Client: How does a small protein grip a surface where aromatic and aliphatic side chains lie among charged ones? Covering the oily groups sheds water, but any polar group buried with them needs a partner. My target is a cyclophilin-like domain-containing protein from Pseudomonadota.

Its sequence is: MTDAYRQRLQLASLLVGVLMAGGTGASEKSTPVSTKASASVAGTLPSQQTTQRIWITVGQRRFAITVADTAAGKAFAARLPMRLEMAELNGNEKHVDLAAPLPADASRPGTIRSGDLMLYGTKTIVLFYETFDSPYSYTRLGRVDDPVGLDRALGRRDVHVEFSDE

My starting minibinder, of 70 residues, is: QEPELPKIMLARMKKRLKELREKNPNATFADIELTEDDIEEFKDHAKDMYGVTMTDEEAIEYIYTKLALQ

In silico complex, binder last:
């Protein structure tokens, strides 16, 4: 073990509470009930249901995203707009680390679908443009409504992606 | 079985090394700083994928060991 390794260990121990905020509790009672309260599946969250749409813009293409009904999805949408340089990985996804974490609640989707927007760990957003089985756990942020042409728009290299709330 | 680095984490560390080498061309993965989020992310990954529970110190050691094999 080198001296640099021991320094890294000490620095890691000193980094407290990146998750100090936890942050979602104070504003949970937003008012926007956007949809008709028809018998949407009452099995999930009958007291507070919102559907939010955001967009991605890549070059001349624009795709609508339905934001997931998760704390992470809501927190992500609240930080928009963002312009991000996203890196290619595996020929099936673009990813980038955010400056600040989102409230993660990861589970295994089993199958990733093209258009899935996910959080890996607490800081890495991942935009998938292929459908495949995955063993990894993610927190859902949202889903591109119609992913047709998304793979061609993103390409196979690093790409500039704009996320917007309008 | 022994945990491996997630591909996203490896990509993150390669990016940090590239950036560090702009200021210190002789830098290696041993010189990269791990954040508390990196450590927690790997601990969660090891538990989720391999059923292995680690302390912070064990996770730090595993991450640097796996990086040194790159």

Consultant: Each candidate is compared with the parent, meaning the best design up to that point. All the structures and binding effects we discuss are inferred by computation, not measured.

Client: How does E to F at binder position 41 change affinity for the target?

Consultant: It is predicted to lower it sharply. In helix 2, E41 rests against the target's Y120 and G121. With F there, no reliable binding arrangement emerges. The rigid ring may be a poor fit for that spot.

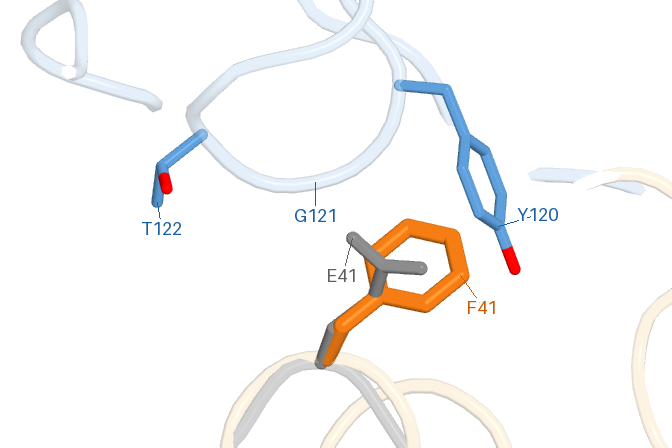
E to F at position 41, overlaid on the parent's pose, with the old side chain gray, the new one orange, and target residues Y120, G121 and T122 blue. The close-ups each come from a single predicted structure, whose polar contacts are dashed; some don't hold up in repeat predictions, and the text doesn't count them.

Client: Any binding penalty from I to Y at position 32?

Consultant: Yes, a large predicted one. I32 is a loop residue with no lasting target contact, so the contacts don't explain why this candidate cannot be placed convincingly.

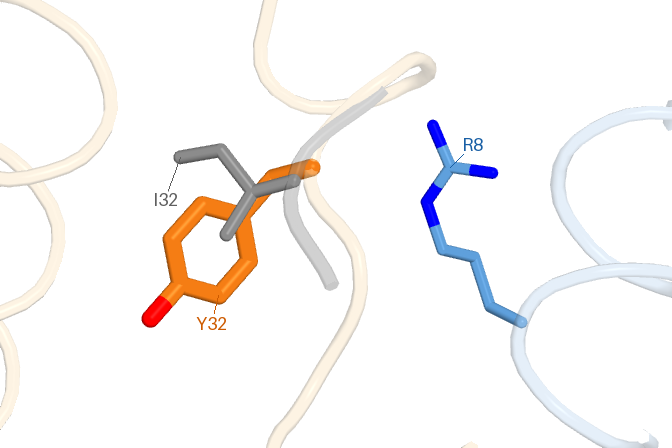
I to Y at position 32, overlaid on the parent's pose near target R8.

Client: True or false: E to D at position 36, with E to M at position 41, would favor binding.

Consultant: False; the pair is expected to disfavor it strongly. Both sit in helix 2, where E36 makes no regular target contact and E41 meets target Y120 and G121. The candidate's placement is uncertain. Position 41 is the likelier cause, given the result with F, but neither replacement is isolated.

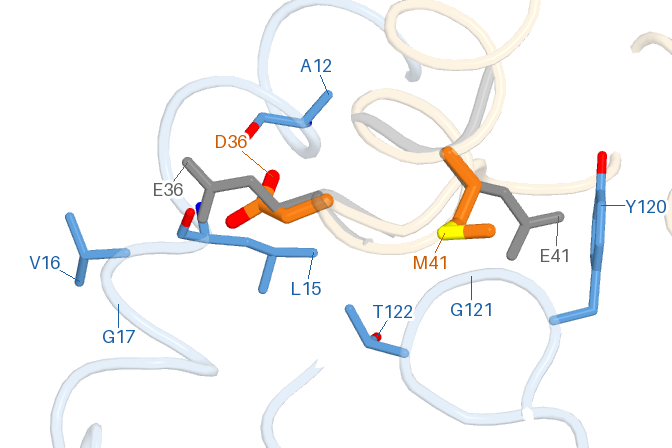
E to D at position 36 and E to M at position 41, overlaid on the parent's pose near target L15, V16, Y120 and G121.

Client: Would I to M at position 8, plus D to A at position 37, hurt how this binder sticks?

Consultant: Yes, it's predicted to hurt badly. I8 in helix 1 lies against target Y120 and T124, while D37 in helix 2 forms a salt bridge with target K123. Alanine cannot keep that charge pair, and methionine is more flexible than branched isoleucine. Either could account for the lack of a dependable complex.

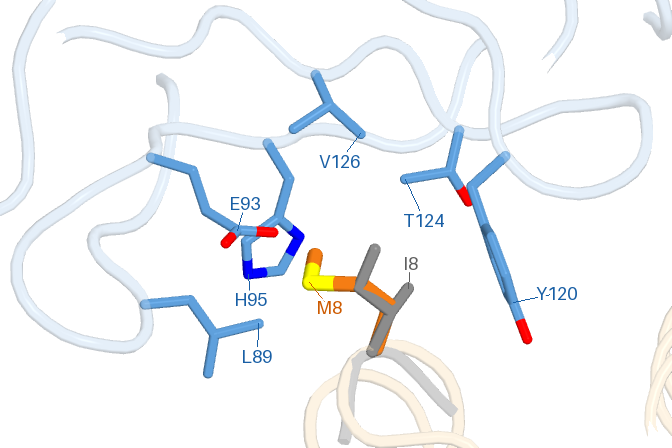
I to M at position 8, overlaid on the parent's pose among target L89, H95, Y120 and T124.

Client: Judge D to L at position 37: does binding drop?

Consultant: Yes, modelled binding drops steeply, with no clear docking position. Leucine resembles aspartate in shape but has no charge to offer target K123, which suggests the salt bridge matters. That also fits the candidate carrying alanine here.

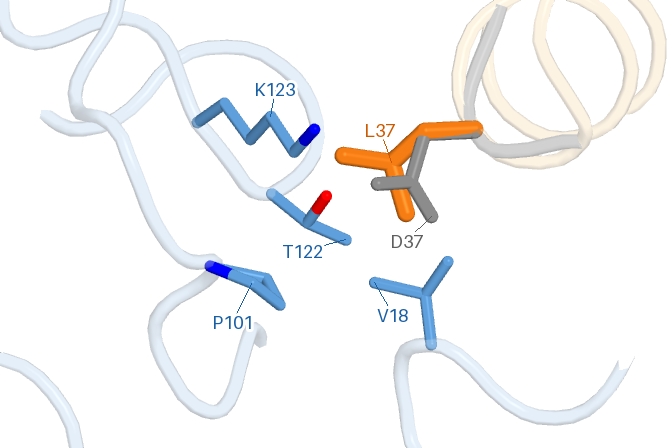
D to L at position 37, overlaid on the parent's pose near target T122 and K123.

Client: Summarise the binding consequence of I to E at position 32.

Consultant: Reduced binding, as computed. The binder shifts, yet neither residue holds a target contact from this loop. Since both Y and E fare worse than I, the isoleucine may support the binder's own fold.

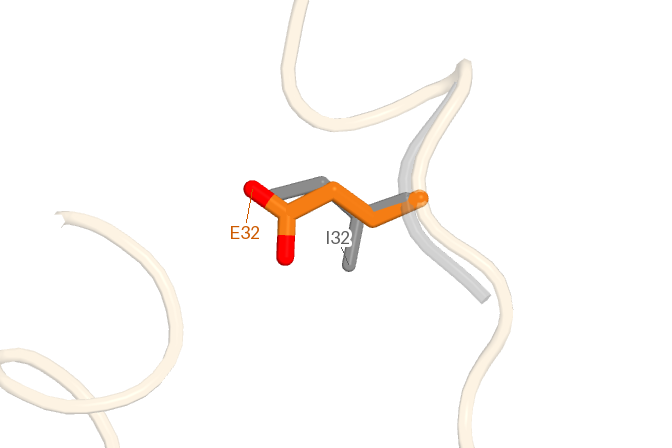
I to E at position 32, with the parent overlaid on the new pose and no target residue close enough to draw.

Client: How does affinity respond to I to V at position 39 with M to L at position 49?

Consultant: It is predicted to stay about the same. Both are in helix 2, and position 39 has no persistent target contact either way. M49 touches target P135; L49 also reaches Y136 as the binder shifts. Leucine seems an adequate hydrophobic substitute, but the starting design remains the parent.

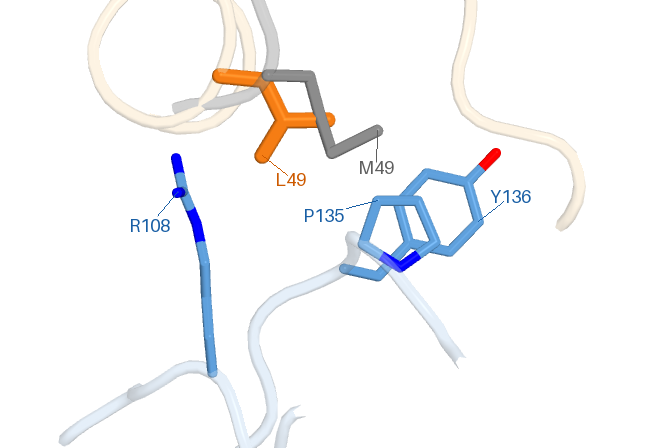
M to L at position 49, beside target R108, P135 and Y136.

Client: Is there a binding penalty from I to Q at position 60?

Consultant: None; it's a predicted bonus, and this candidate becomes the parent. I60 in helix 3 leans on target Y5, whereas Q60 has no stable target partner. The binder moves, and its Y64 also leaves Y5. Lost contacts don't explain a gain, though a polar amide may suit an exposed position better.

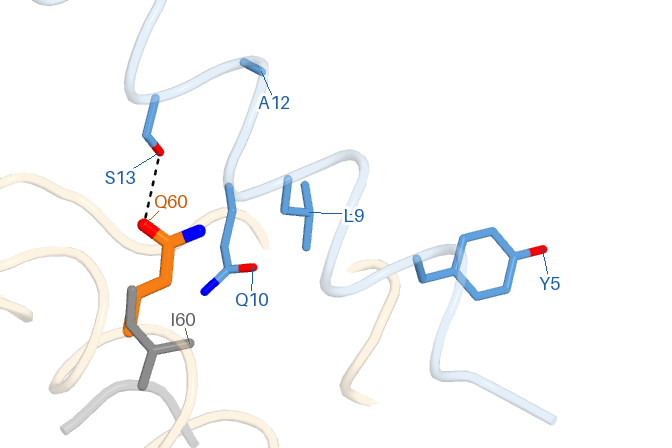
I to Q at position 60, near target Y5, L9 and Q10.

Client: True or false: relative to this Q60 parent, I to Y at position 8 would favor binding.

Consultant: False; the prediction is much weaker binding. Like I8, Y8 contacts target Y120 and T124, and it adds L89, H95 and a hydrogen bond to E93. But the binder adopts a different pose, so accommodating the ring may compromise the wider fit. Extra local contacts do not guarantee a better design.

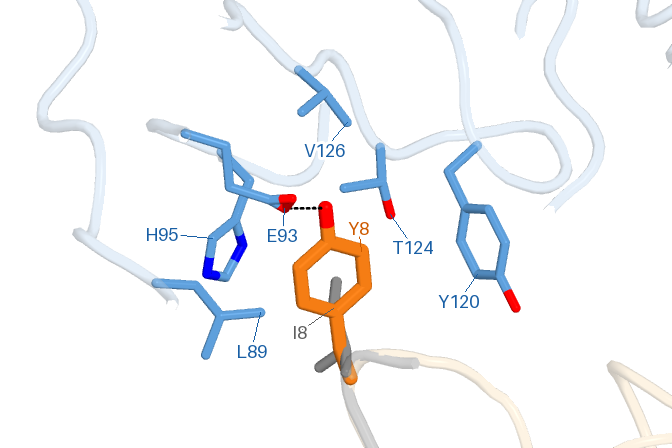
I to Y at position 8, with the parent overlaid on the new pose, among target L89, E93, H95 and Y120.

Client: Would I to T at position 8 hurt the binder's hold?

Consultant: Yes, severely, according to the prediction, which finds no trustworthy pose. Threonine keeps isoleucine's branching but is smaller and more polar, so it probably covers target Y120 and T124 less well.

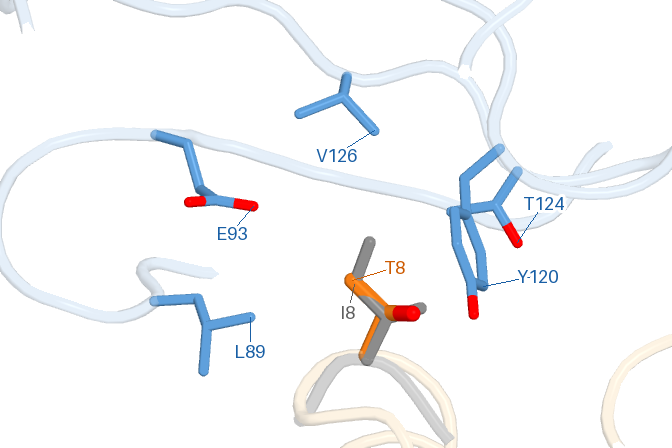
I to T at position 8, overlaid on the parent's pose near target Y120, T124 and V126.

Client: Take A to H at position 11: does binding drop?

Consultant: Yes, it is expected to drop. A11 in helix 1 only grazes target H95. H11 hydrogen-bonds to that residue and presses against target L89, while the binder shifts. The added bulk may push the helix from a better position.

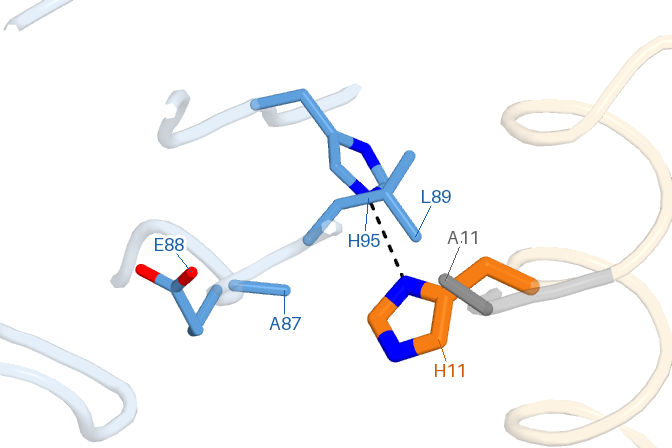
A to H at position 11, beside target L89 and H95.

Client: Sum up the effect of I to Y at position 8 together with E to A at position 40.

Consultant: Greatly enhanced predicted binding, so both join Q60 in the parent. The pose shifts, and Y8 keeps I8's contacts with target Y120 and T124 while also nestling against L89, E93, H95, V126, Y136 and Y138. It hydrogen-bonds to E93 and Y138, and binder K7 gains a backbone hydrogen bond to target Y136.

Position 40, in helix 2, has no sustained target contact as E or A, yet it is all that separates this candidate from the earlier tyrosine one. Removing the glutamate may permit a pose that seats the ring properly, though the contacts don't show how. A40 is untested alone, so the gain belongs to the pair.

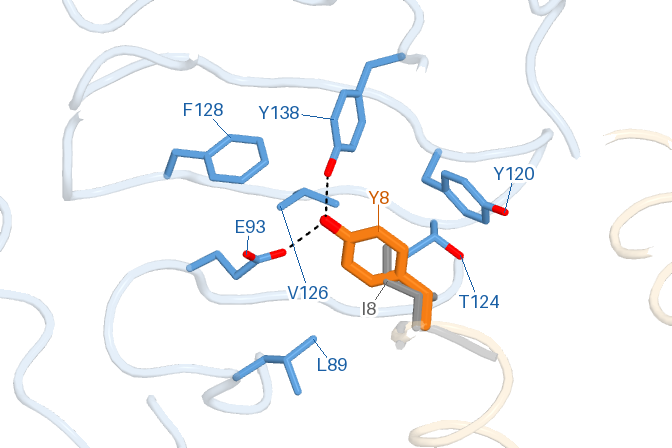
I to Y at position 8, with the parent overlaid on the new pose, among target L89, E93, Y120, V126 and Y138.

Client: How do Y to L at position 8 and M to L at position 49 change affinity?

Consultant: They lower the computed affinity greatly. L8 retains only target L89, H95 and Y120, and cannot make tyrosine's hydrogen bonds. As the binder shifts, its E41 gains contact with target G121, but its H45 loses a hydrogen bond to Y120. L49 still touches target P135 and Y136 and appears tolerated in an earlier candidate, so suspicion falls on position 8.

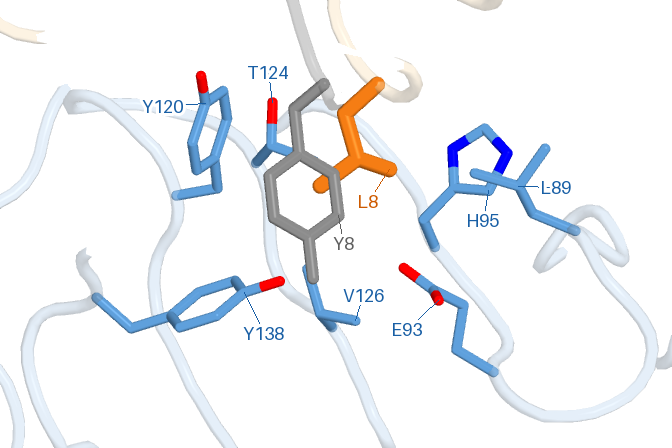
Y to L at position 8, among target L89, E93, H95, Y120 and Y138.

Client: Any penalty from E to L at position 2 combined with Y to F at position 8?

Consultant: Yes, a heavy one is predicted, and the bound arrangement becomes uncertain. E2 is in a loop without a consistent target partner. Phenylalanine keeps Y8's ring but lacks the hydroxyl for bonding to target E93 and Y138. That is a plausible cause, although L2 could contribute.

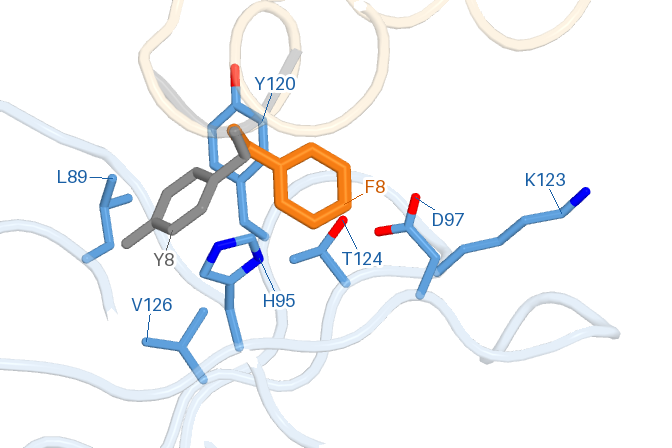
Y to F at position 8, overlaid on the parent's pose near target L89, H95, Y120 and T124.

Client: True or false: E to T at position 61 would favor binding.

Consultant: False; modelled binding is essentially unaffected, and the parent keeps E61. This helix 3 residue touches target R8. With T61 that contact disappears and the pose shifts, so the contact seems dispensable.

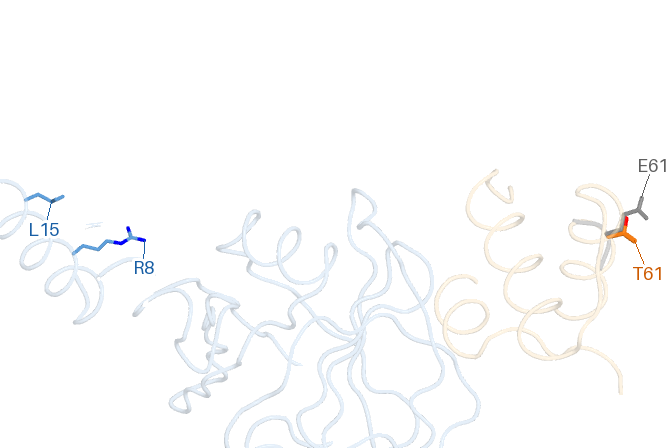
E to T at position 61, near target R8 and L15.

Client: Would T to F at position 65, with A to Y at position 68, hurt binding?

Consultant: Yes, it's expected to hurt a great deal. In helix 3, T65 just brushes target L9, and A68 has no lasting target contact. The candidate yields no credible pose. The large rings might crowd the target or disturb the binder's fold; their effects cannot be separated.

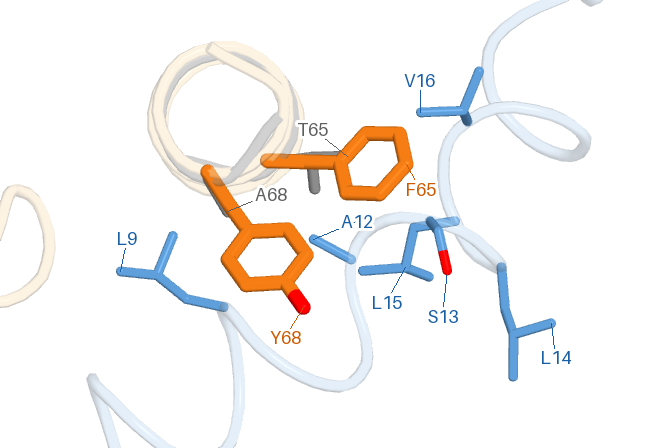
T to F at position 65 and A to Y at position 68, overlaid on the parent's pose near target L9, A12, S13 and V16.

Client: Assess R to G at position 12: does binding drop?

Consultant: Yes, predicted binding falls sharply, with no well-defined complex. R12 in helix 1 forms a salt bridge with target D97 and a hydrogen bond to T124. Glycine removes the side chain and tends to loosen helices, and both effects may matter.

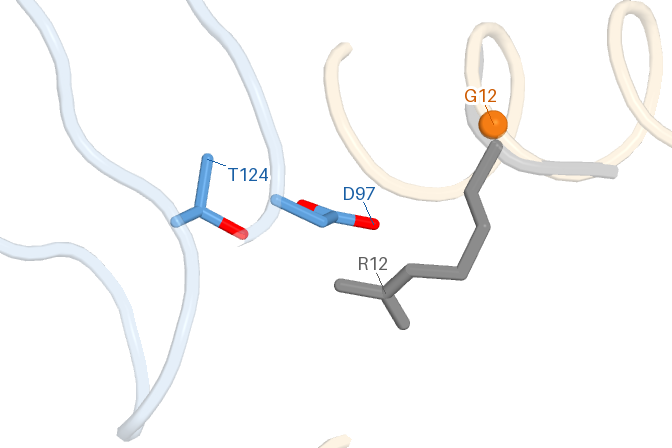
R to G at position 12, overlaid on the parent's pose beside target D97 and T124.

Client: Which design comes out best overall?

Consultant: The one carrying I to Y at position 8, E to A at position 40 and I to Q at position 60. It is predicted to bind far better than the start, and its interface is modelled with confidence.

Its sequence is: QEPELPKYMLARMKKRLKELREKNPNATFADIELTEDDIAEFKDHAKDMYGVTMTDEEAQEYIYTKLALQ

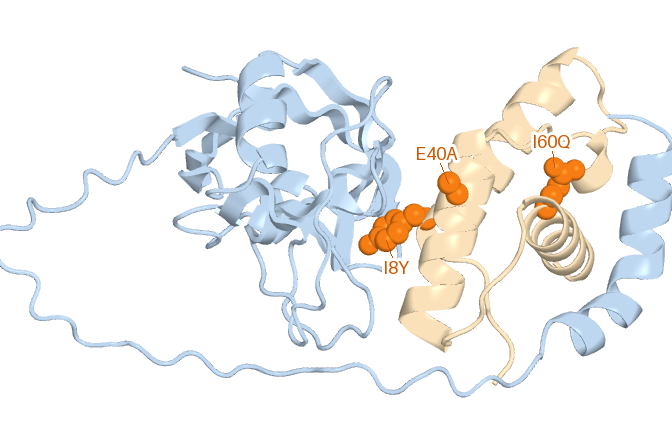
The whole final complex, with the target pale blue, the binder pale orange, and side chains that differ from the start as orange spheres.

Client: What does this target want from a binder?

Consultant: The predictions favor tyrosine at binder position 8, with its ring among target L89, H95, Y120 and V126 and its hydroxyl available to E93 and Y138. That advantage appears only alongside alanine at position 40. Around this anchor they favor complementary charges, with R12 facing target D97 and D37 facing target K123, and they favor keeping E41 against target Y120.

Position 49 appears to suit a hydrophobic side chain, M or probably L, against target P135 and Y136. Binder K7, H45 and D48 make polar links to target E93, Y120 and R108 respectively, though no candidate tests them. Away from direct contact, the predictions prefer isoleucine at position 32 and glutamine at position 60.

They argue against removing the charges at positions 12 and 37, enlarging A11 to histidine, or adding aromatic rings at positions 65 and 68 together. On this surface, a larger side chain seems to pay only when the rest of the binder can accommodate it.